The target is a DUF434 domain-containing protein from Eubacteriales, and the sequence here may be only one domain of it. Its binding site combines strands, helices and loops, with both hydrophobic and charged side chains. The binder is a nanobody (VHH). All structures and outcomes below are computational predictions of the interface, not measurements.

Target sequence: MAKISRRGFDENDKRWFSDKELMKLKKAKEEVEWLINRDYKIEPVVNFVSNKYQFSIRQRDAIKRSVCSYKKKMIRESKKLPIDKVSEGTIYIDGFNLIITLEVALSKGTLIIGTDENIRDLAGLRGTYKIIDKTEEALNLIGMFFNEYDPSEVIFYLDSPVSNSGNLKYKILDHTKNWKFNTDVVLVNNADIILDKLDRVVSSDAAIIDKCISYFNIAKEIIDKYIQEANIIDLNT

Starting nanobody: EVQLVESGGGLVQAGGSLRLSCVASGITLGDSSLAWYRQPPGNERDWVATIGKGGTNYADSVKGRFTVSRDNAKNTLYLQMNSLEPEDTATYYCWDPRRVIWGQGTLVTVSS

Numbering runs sequentially along each chain and follows no antibody scheme. At the start, the nanobody's CDR1 meets target Tyr92 and Asp199. CDR2 lies along Lys197 to Asp199 and also reaches Glu88, Lys211 and Ile213, while CDR3 contacts a patch that includes Glu153, Tyr157, Val186 and Ile194. Substitutions are always in the binder. Each variant is built on and compared with the reference, the best design up to that point.

## Gly55Lys + Pro97Lys

Gly55 in CDR2 only grazes target Ile213. Pro97 in CDR3 packs against target Leu198 and hydrogen-bonds through its backbone to Tyr157. The variant is predicted to show much weaker binding than the starting design, which stays the reference.

No reliable pose emerges. Replacing glycine and proline may disturb the shape of both loops, and each lysine brings a charge near a hydrophobic residue, but their effects cannot be separated.

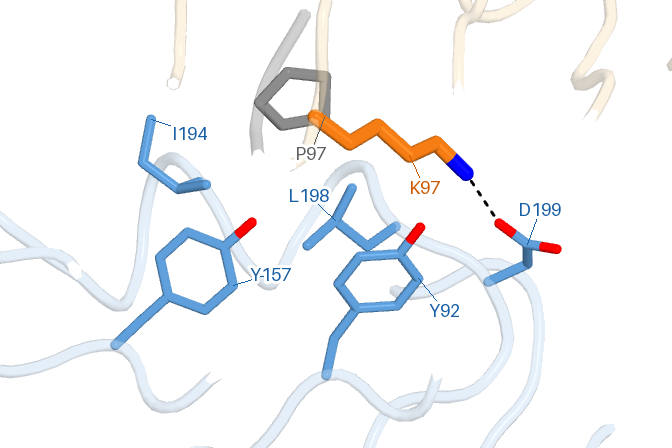
Pro97Lys near target Tyr157 and Leu198, with the old side chain in gray, the new one in orange and target residues in blue. Throughout, dashed lines are the polar contacts of just the one model drawn; the text follows the consensus of the predictions, so the two can differ.

## Ser33Tyr

Ser33 in CDR1 rests against target Tyr92, makes a backbone hydrogen bond to it, and also hydrogen-bonds to Asp199. With tyrosine in its place, predicted affinity falls sharply, so serine stays.

The complex cannot be modelled with confidence. Tyrosine keeps a hydroxyl but holds it at the far end of a large ring, which probably does not fit between Tyr92 and Asp199.

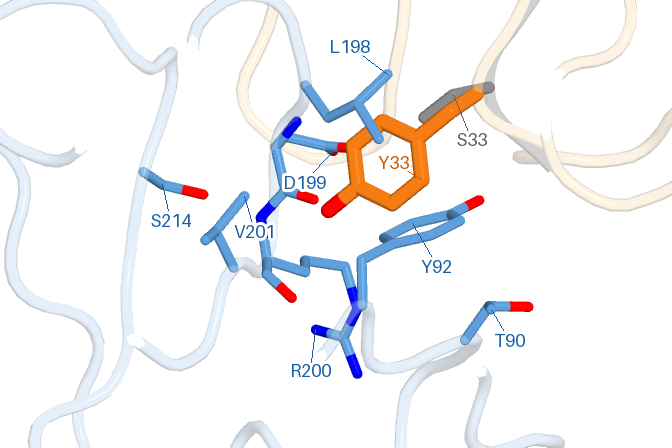
Ser33Tyr laid onto the reference pose, with target Tyr92, Leu198 and Asp199.

## Ser33His

Histidine replaces the same serine between target Tyr92 and Asp199. For Ser33His, computed binding is far lower, and the reference is unchanged.

Again there is no trustworthy pose. Histidine is smaller than tyrosine and can donate a hydrogen bond, so the result suggests that even a modest ring is too bulky here.

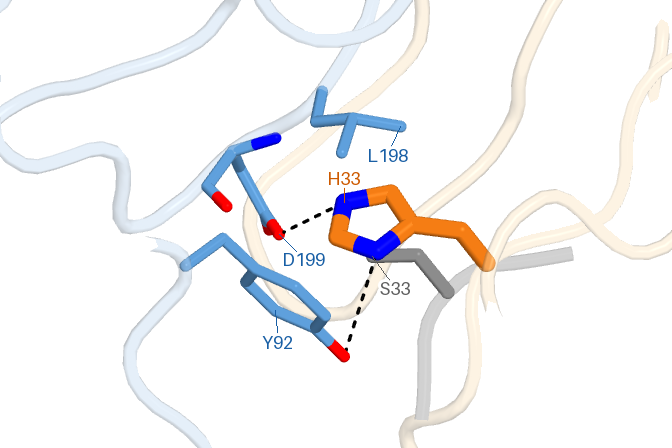
Ser33His beside target Tyr92, Leu198 and Asp199.

## Asp31Gly

Asp31 in CDR1 has no lasting contact with the target. The Asp31Gly variant is expected to bind about as well as the reference and is not carried forward.

Gly31 forms a backbone-to-backbone hydrogen bond with target Thr90. The added flexibility of glycine may offset that bond, or the bond may simply be worth little.

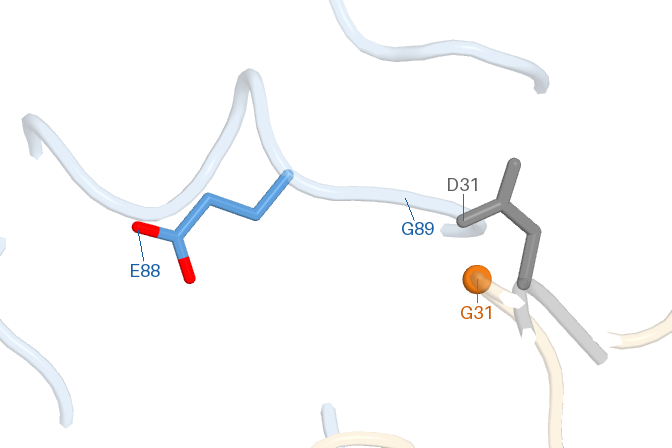
Asp31Gly near target Glu88 and Gly89.

## Gly52Arg + Asn57Arg

Both positions are in CDR2. Gly52 brushes target Asp199, while Asn57 hydrogen-bonds to the backbone of target Lys211 and lies against Ile213. Computationally, this variant compares very unfavorably with the reference and is dropped.

Its placement on the target is uncertain. Arginine could in principle pair with Asp199, but a glycine position may offer no room for it, and Arg57 would bring positive charge toward Lys211. Either change could be responsible.

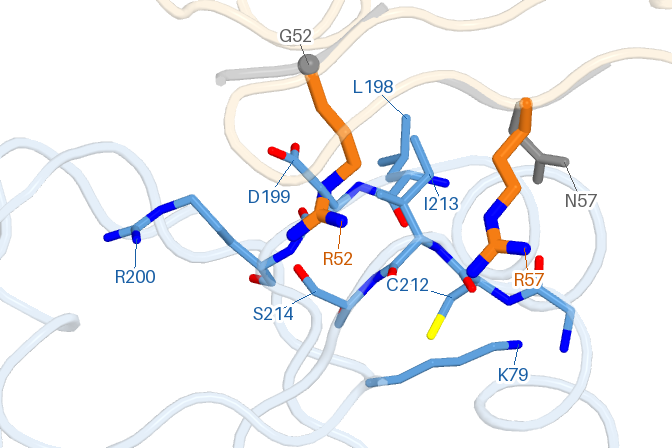
Gly52Arg + Asn57Arg laid onto the reference pose, with target Asp199, Arg200, Lys211 and Ile213.

## Asn57Asp

This substitution changes only Asn57, the partner of target Ile213 and the Lys211 backbone. The variant is predicted to show much weaker binding, so asparagine remains.

No dependable pose is found. Aspartate is almost the same size as asparagine, but it is charged and lacks the amide NH2. The likely explanation is that position 57 needs a neutral donor for the Lys211 backbone carbonyl, which would also fit the result with arginine.

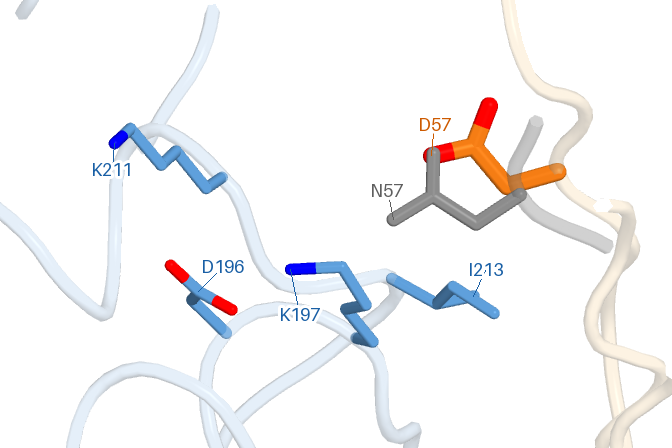
Asn57Asp among target Asp196, Lys197, Lys211 and Ile213.

## Val100Leu

Val100 in CDR3 packs against Val186 on a target strand. When leucine takes its place, predicted affinity rises, and this variant becomes the reference.

Leu100 keeps the Val186 contact and also reaches Val188. Side chains two apart on a strand point the same way, so these valines form one hydrophobic patch. The longer leucine probably covers more of it.

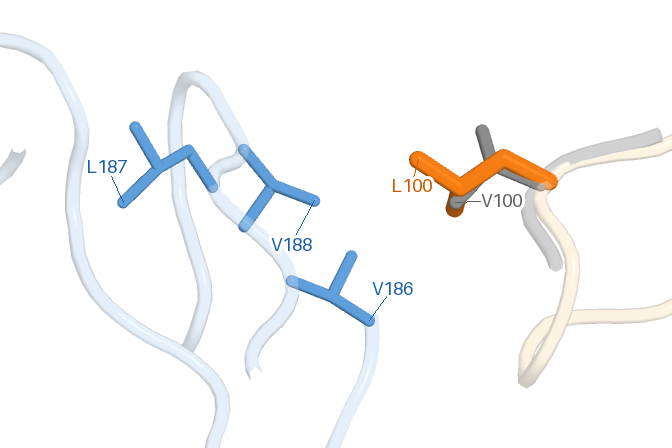
Val100Leu against target Val186, Leu187 and Val188.

## Ser33Asp + Pro97Leu

Ser33 links target Tyr92 and Asp199, and Pro97 contacts target Tyr157 and Leu198. For this pair, modelled binding is far lower, and neither substitution is kept.

The binder has no well-defined pose. Asp33 would put a negative charge next to Asp199, while Leu97 stays hydrophobic but gives up proline's backbone constraint. Both are plausible causes, and the variant does not distinguish them.

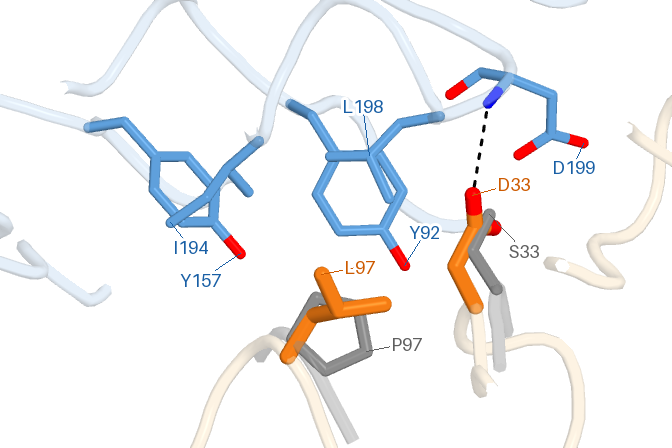
Ser33Asp + Pro97Leu with target Tyr92, Tyr157, Leu198 and Asp199.

## Leu100Gly

Leu100 covers target Val186 and Val188, and glycine removes its side chain entirely. The variant is expected to bind much less tightly than the reference, so leucine stays.

Gly100 makes no stable contact with the target. Binder Pro97 and Arg98 pick up packing against target Tyr92, but this does not compensate. The progression from glycine to valine to leucine suggests that covering the valine patch matters considerably.

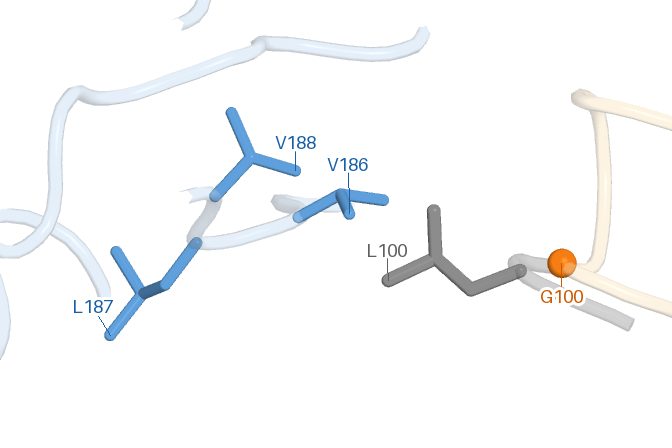
Leu100Gly opposite target Val186, Leu187 and Val188.

## Gly55His + Leu100Phe

Gly55 sits at the edge of target Ile213, and Leu100 rests on target Val186 and Val188. Computationally, the variant binds far less favorably than the reference and is set aside.

The prediction does not settle on a credible pose. Phenylalanine may be too large or rigid for the valine patch, or CDR2 may need glycine at 55. Since both change together, this does not establish a size limit at position 100.

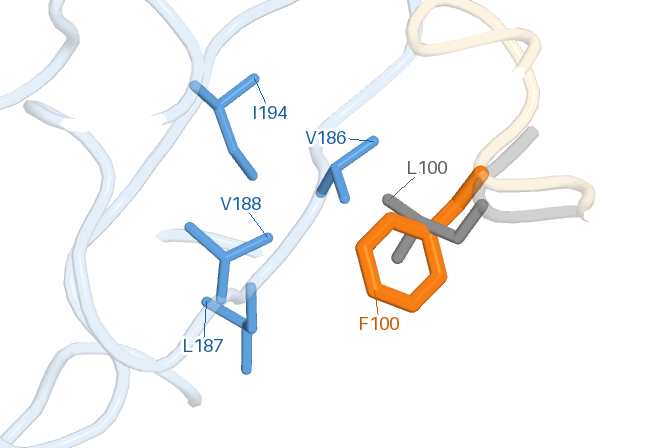
Leu100Phe near target Val186, Val188 and Ile194.

## Lys53Arg

Lys53 in CDR2 lies against target Glu88, and its backbone hydrogen-bonds to Asp199. The Lys53Arg variant is predicted to show weaker binding, so lysine is retained.

Arg53 preserves those contacts and adds a salt bridge to Glu88 and a hydrogen bond to that residue's backbone. It also presses against target Arg200, bringing like charges close together. That repulsion may outweigh the new bonds.

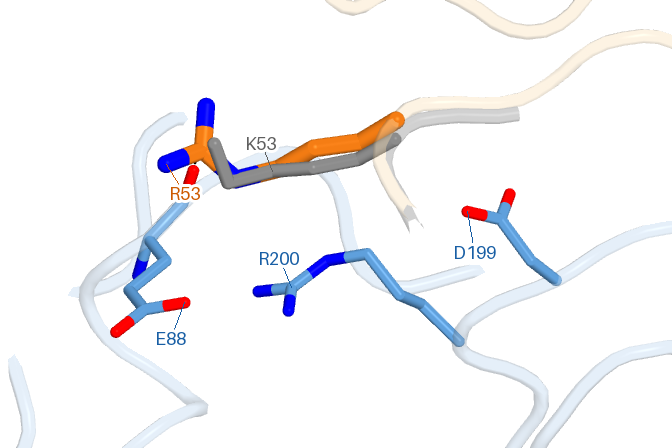
Lys53Arg with target Glu88, Asp199 and Arg200.

## Gly54Thr

Gly54 in CDR2 contributes a backbone hydrogen bond to target Asp199. With threonine here, computed affinity rises, and the variant becomes the reference.

Thr54 keeps the backbone bond, adds hydrogen bonds to target Asp199 and Ser214, and packs against Leu81 and Arg200. Threonine seems well matched to this mixed surface, offering a hydroxyl for the polar groups and a methyl for packing without adding charge.

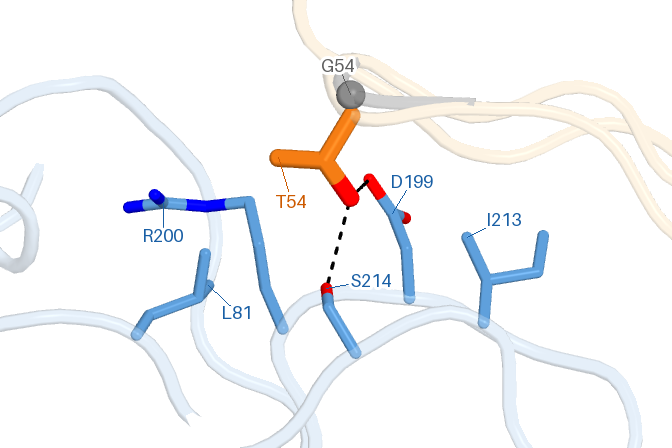
Gly54Thr among target Leu81, Asp199, Arg200 and Ser214.

## Thr56Ser

Thr56 in CDR2 makes only glancing contact with target Ile213. For Thr56Ser, predicted binding is essentially steady, and the reference keeps threonine.

Ser56 touches Ile213 just as lightly, so the lost methyl probably contributes little. Elsewhere, binder Asp31 gains packing on target Gly89 and backbone hydrogen bonding to Thr90. As with Asp31Gly, bonding to Thr90 comes with no clear benefit.

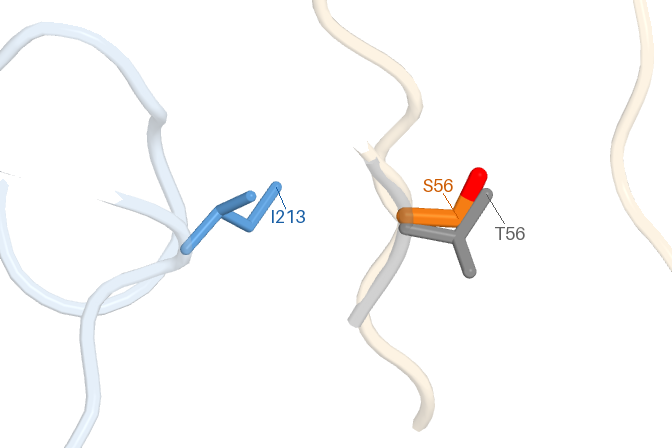
Thr56Ser beside target Ile213.

## Thr54Tyr + Trp95Thr

Thr54 hydrogen-bonds to target Asp199 and Ser214 and packs against Leu81 and Arg200. Trp95 in CDR3 rests on target Ile194. The variant is expected to bind less tightly than the reference and is not adopted.

Tyr54 packs more broadly, reaching target Lys85, and hydrogen-bonds to Glu88. It keeps the backbone bond to Asp199 but loses threonine's side-chain bonds, while Thr95 no longer reaches the target. Binder Ser33 also loses its bond to Asp199, Lys53 its packing on Arg200, and Leu100 its contact with Val188. These scattered losses suggest a shift in how the binder sits, which either substitution could cause.

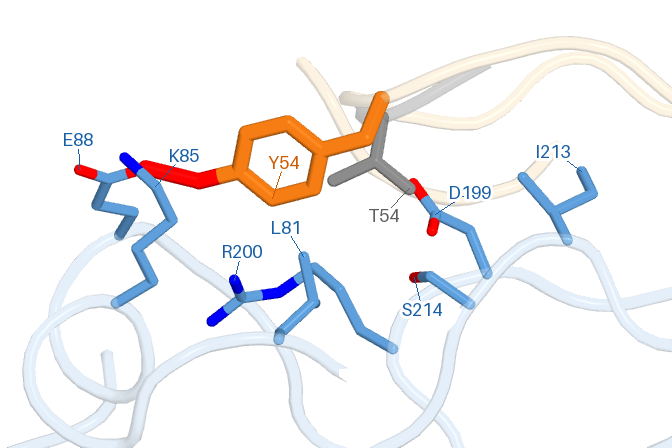
Thr54Tyr with target Leu81, Lys85, Glu88, Asp199 and Ser214.

## Ser32Ala + Leu34Met

These CDR1 positions flank Ser33. Ser32 skims target Tyr92, and Leu34 has no persistent target contact. Computationally, the variant binds more favorably than the reference, and both substitutions are carried forward.

Ala32 only brushes target Thr90 and Tyr92, and Met34 stays out of contact, so the contacts do not explain the gain. Better support for the CDR1 loop is possible, but neither substitution can be credited alone.

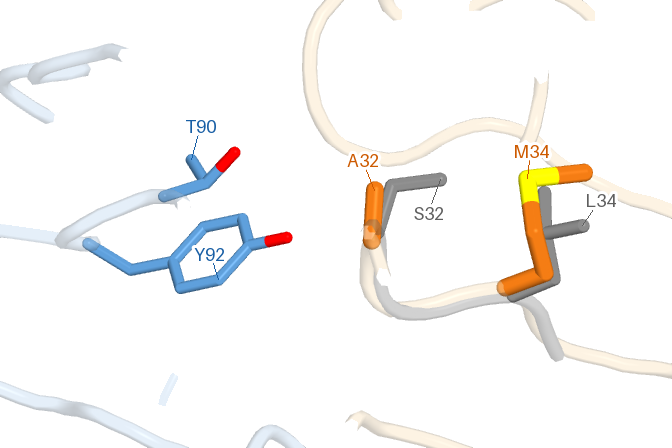
Ser32Ala + Leu34Met near target Thr90 and Tyr92.

## The resulting design and its interface

The best design overall carries Ser32Ala + Leu34Met + Gly54Thr + Val100Leu. Its interface is modelled with confidence, and it is predicted to bind far better than the starting nanobody.

Final nanobody: EVQLVESGGGLVQAGGSLRLSCVASGITLGDASMAWYRQPPGNERDWVATIGKTGTNYADSVKGRFTVSRDNAKNTLYLQMNSLEPEDTATYYCWDPRRLIWGQGTLVTVSS

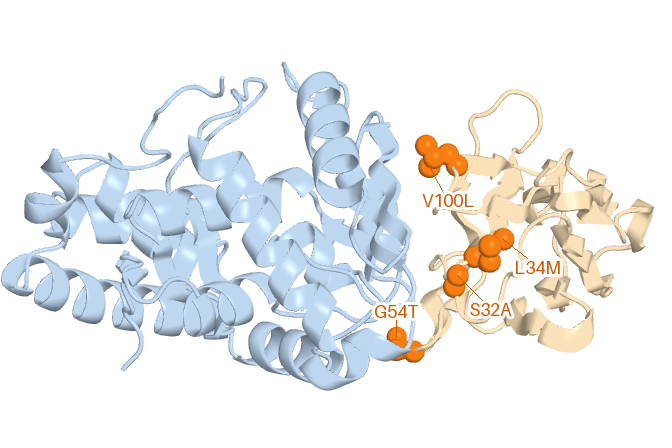
The whole final complex, with the target in pale blue, the binder in pale orange and the side chains that differ from the start as orange spheres.

The predictions favor compact, neutral hydrogen-bonding side chains around target Asp199 and the Lys211 backbone: serine at binder position 33, threonine at 54 and asparagine at 57. At 100 they favor an aliphatic side chain long enough to span target Val186 and Val188, with leucine the best tried. Lysine is preferred to arginine at 53, and Ala32 with Met34 helps as a pair.

Binder Trp47, Thr50 and Arg98 also carry the interface, though they are never varied. The first two pack on target Lys197, and Arg98 forms a salt bridge with Glu153. Trp95 on target Ile194, Pro97 on Leu198 and the glycines at 52 and 55 are sensible to keep, although they are changed only in pairs.

The predictions argue against rings at 33, charge at 57, arginine at 53 next to target Arg200, and removing the side chain at 100. The changes tried at 31 and 56 make little difference.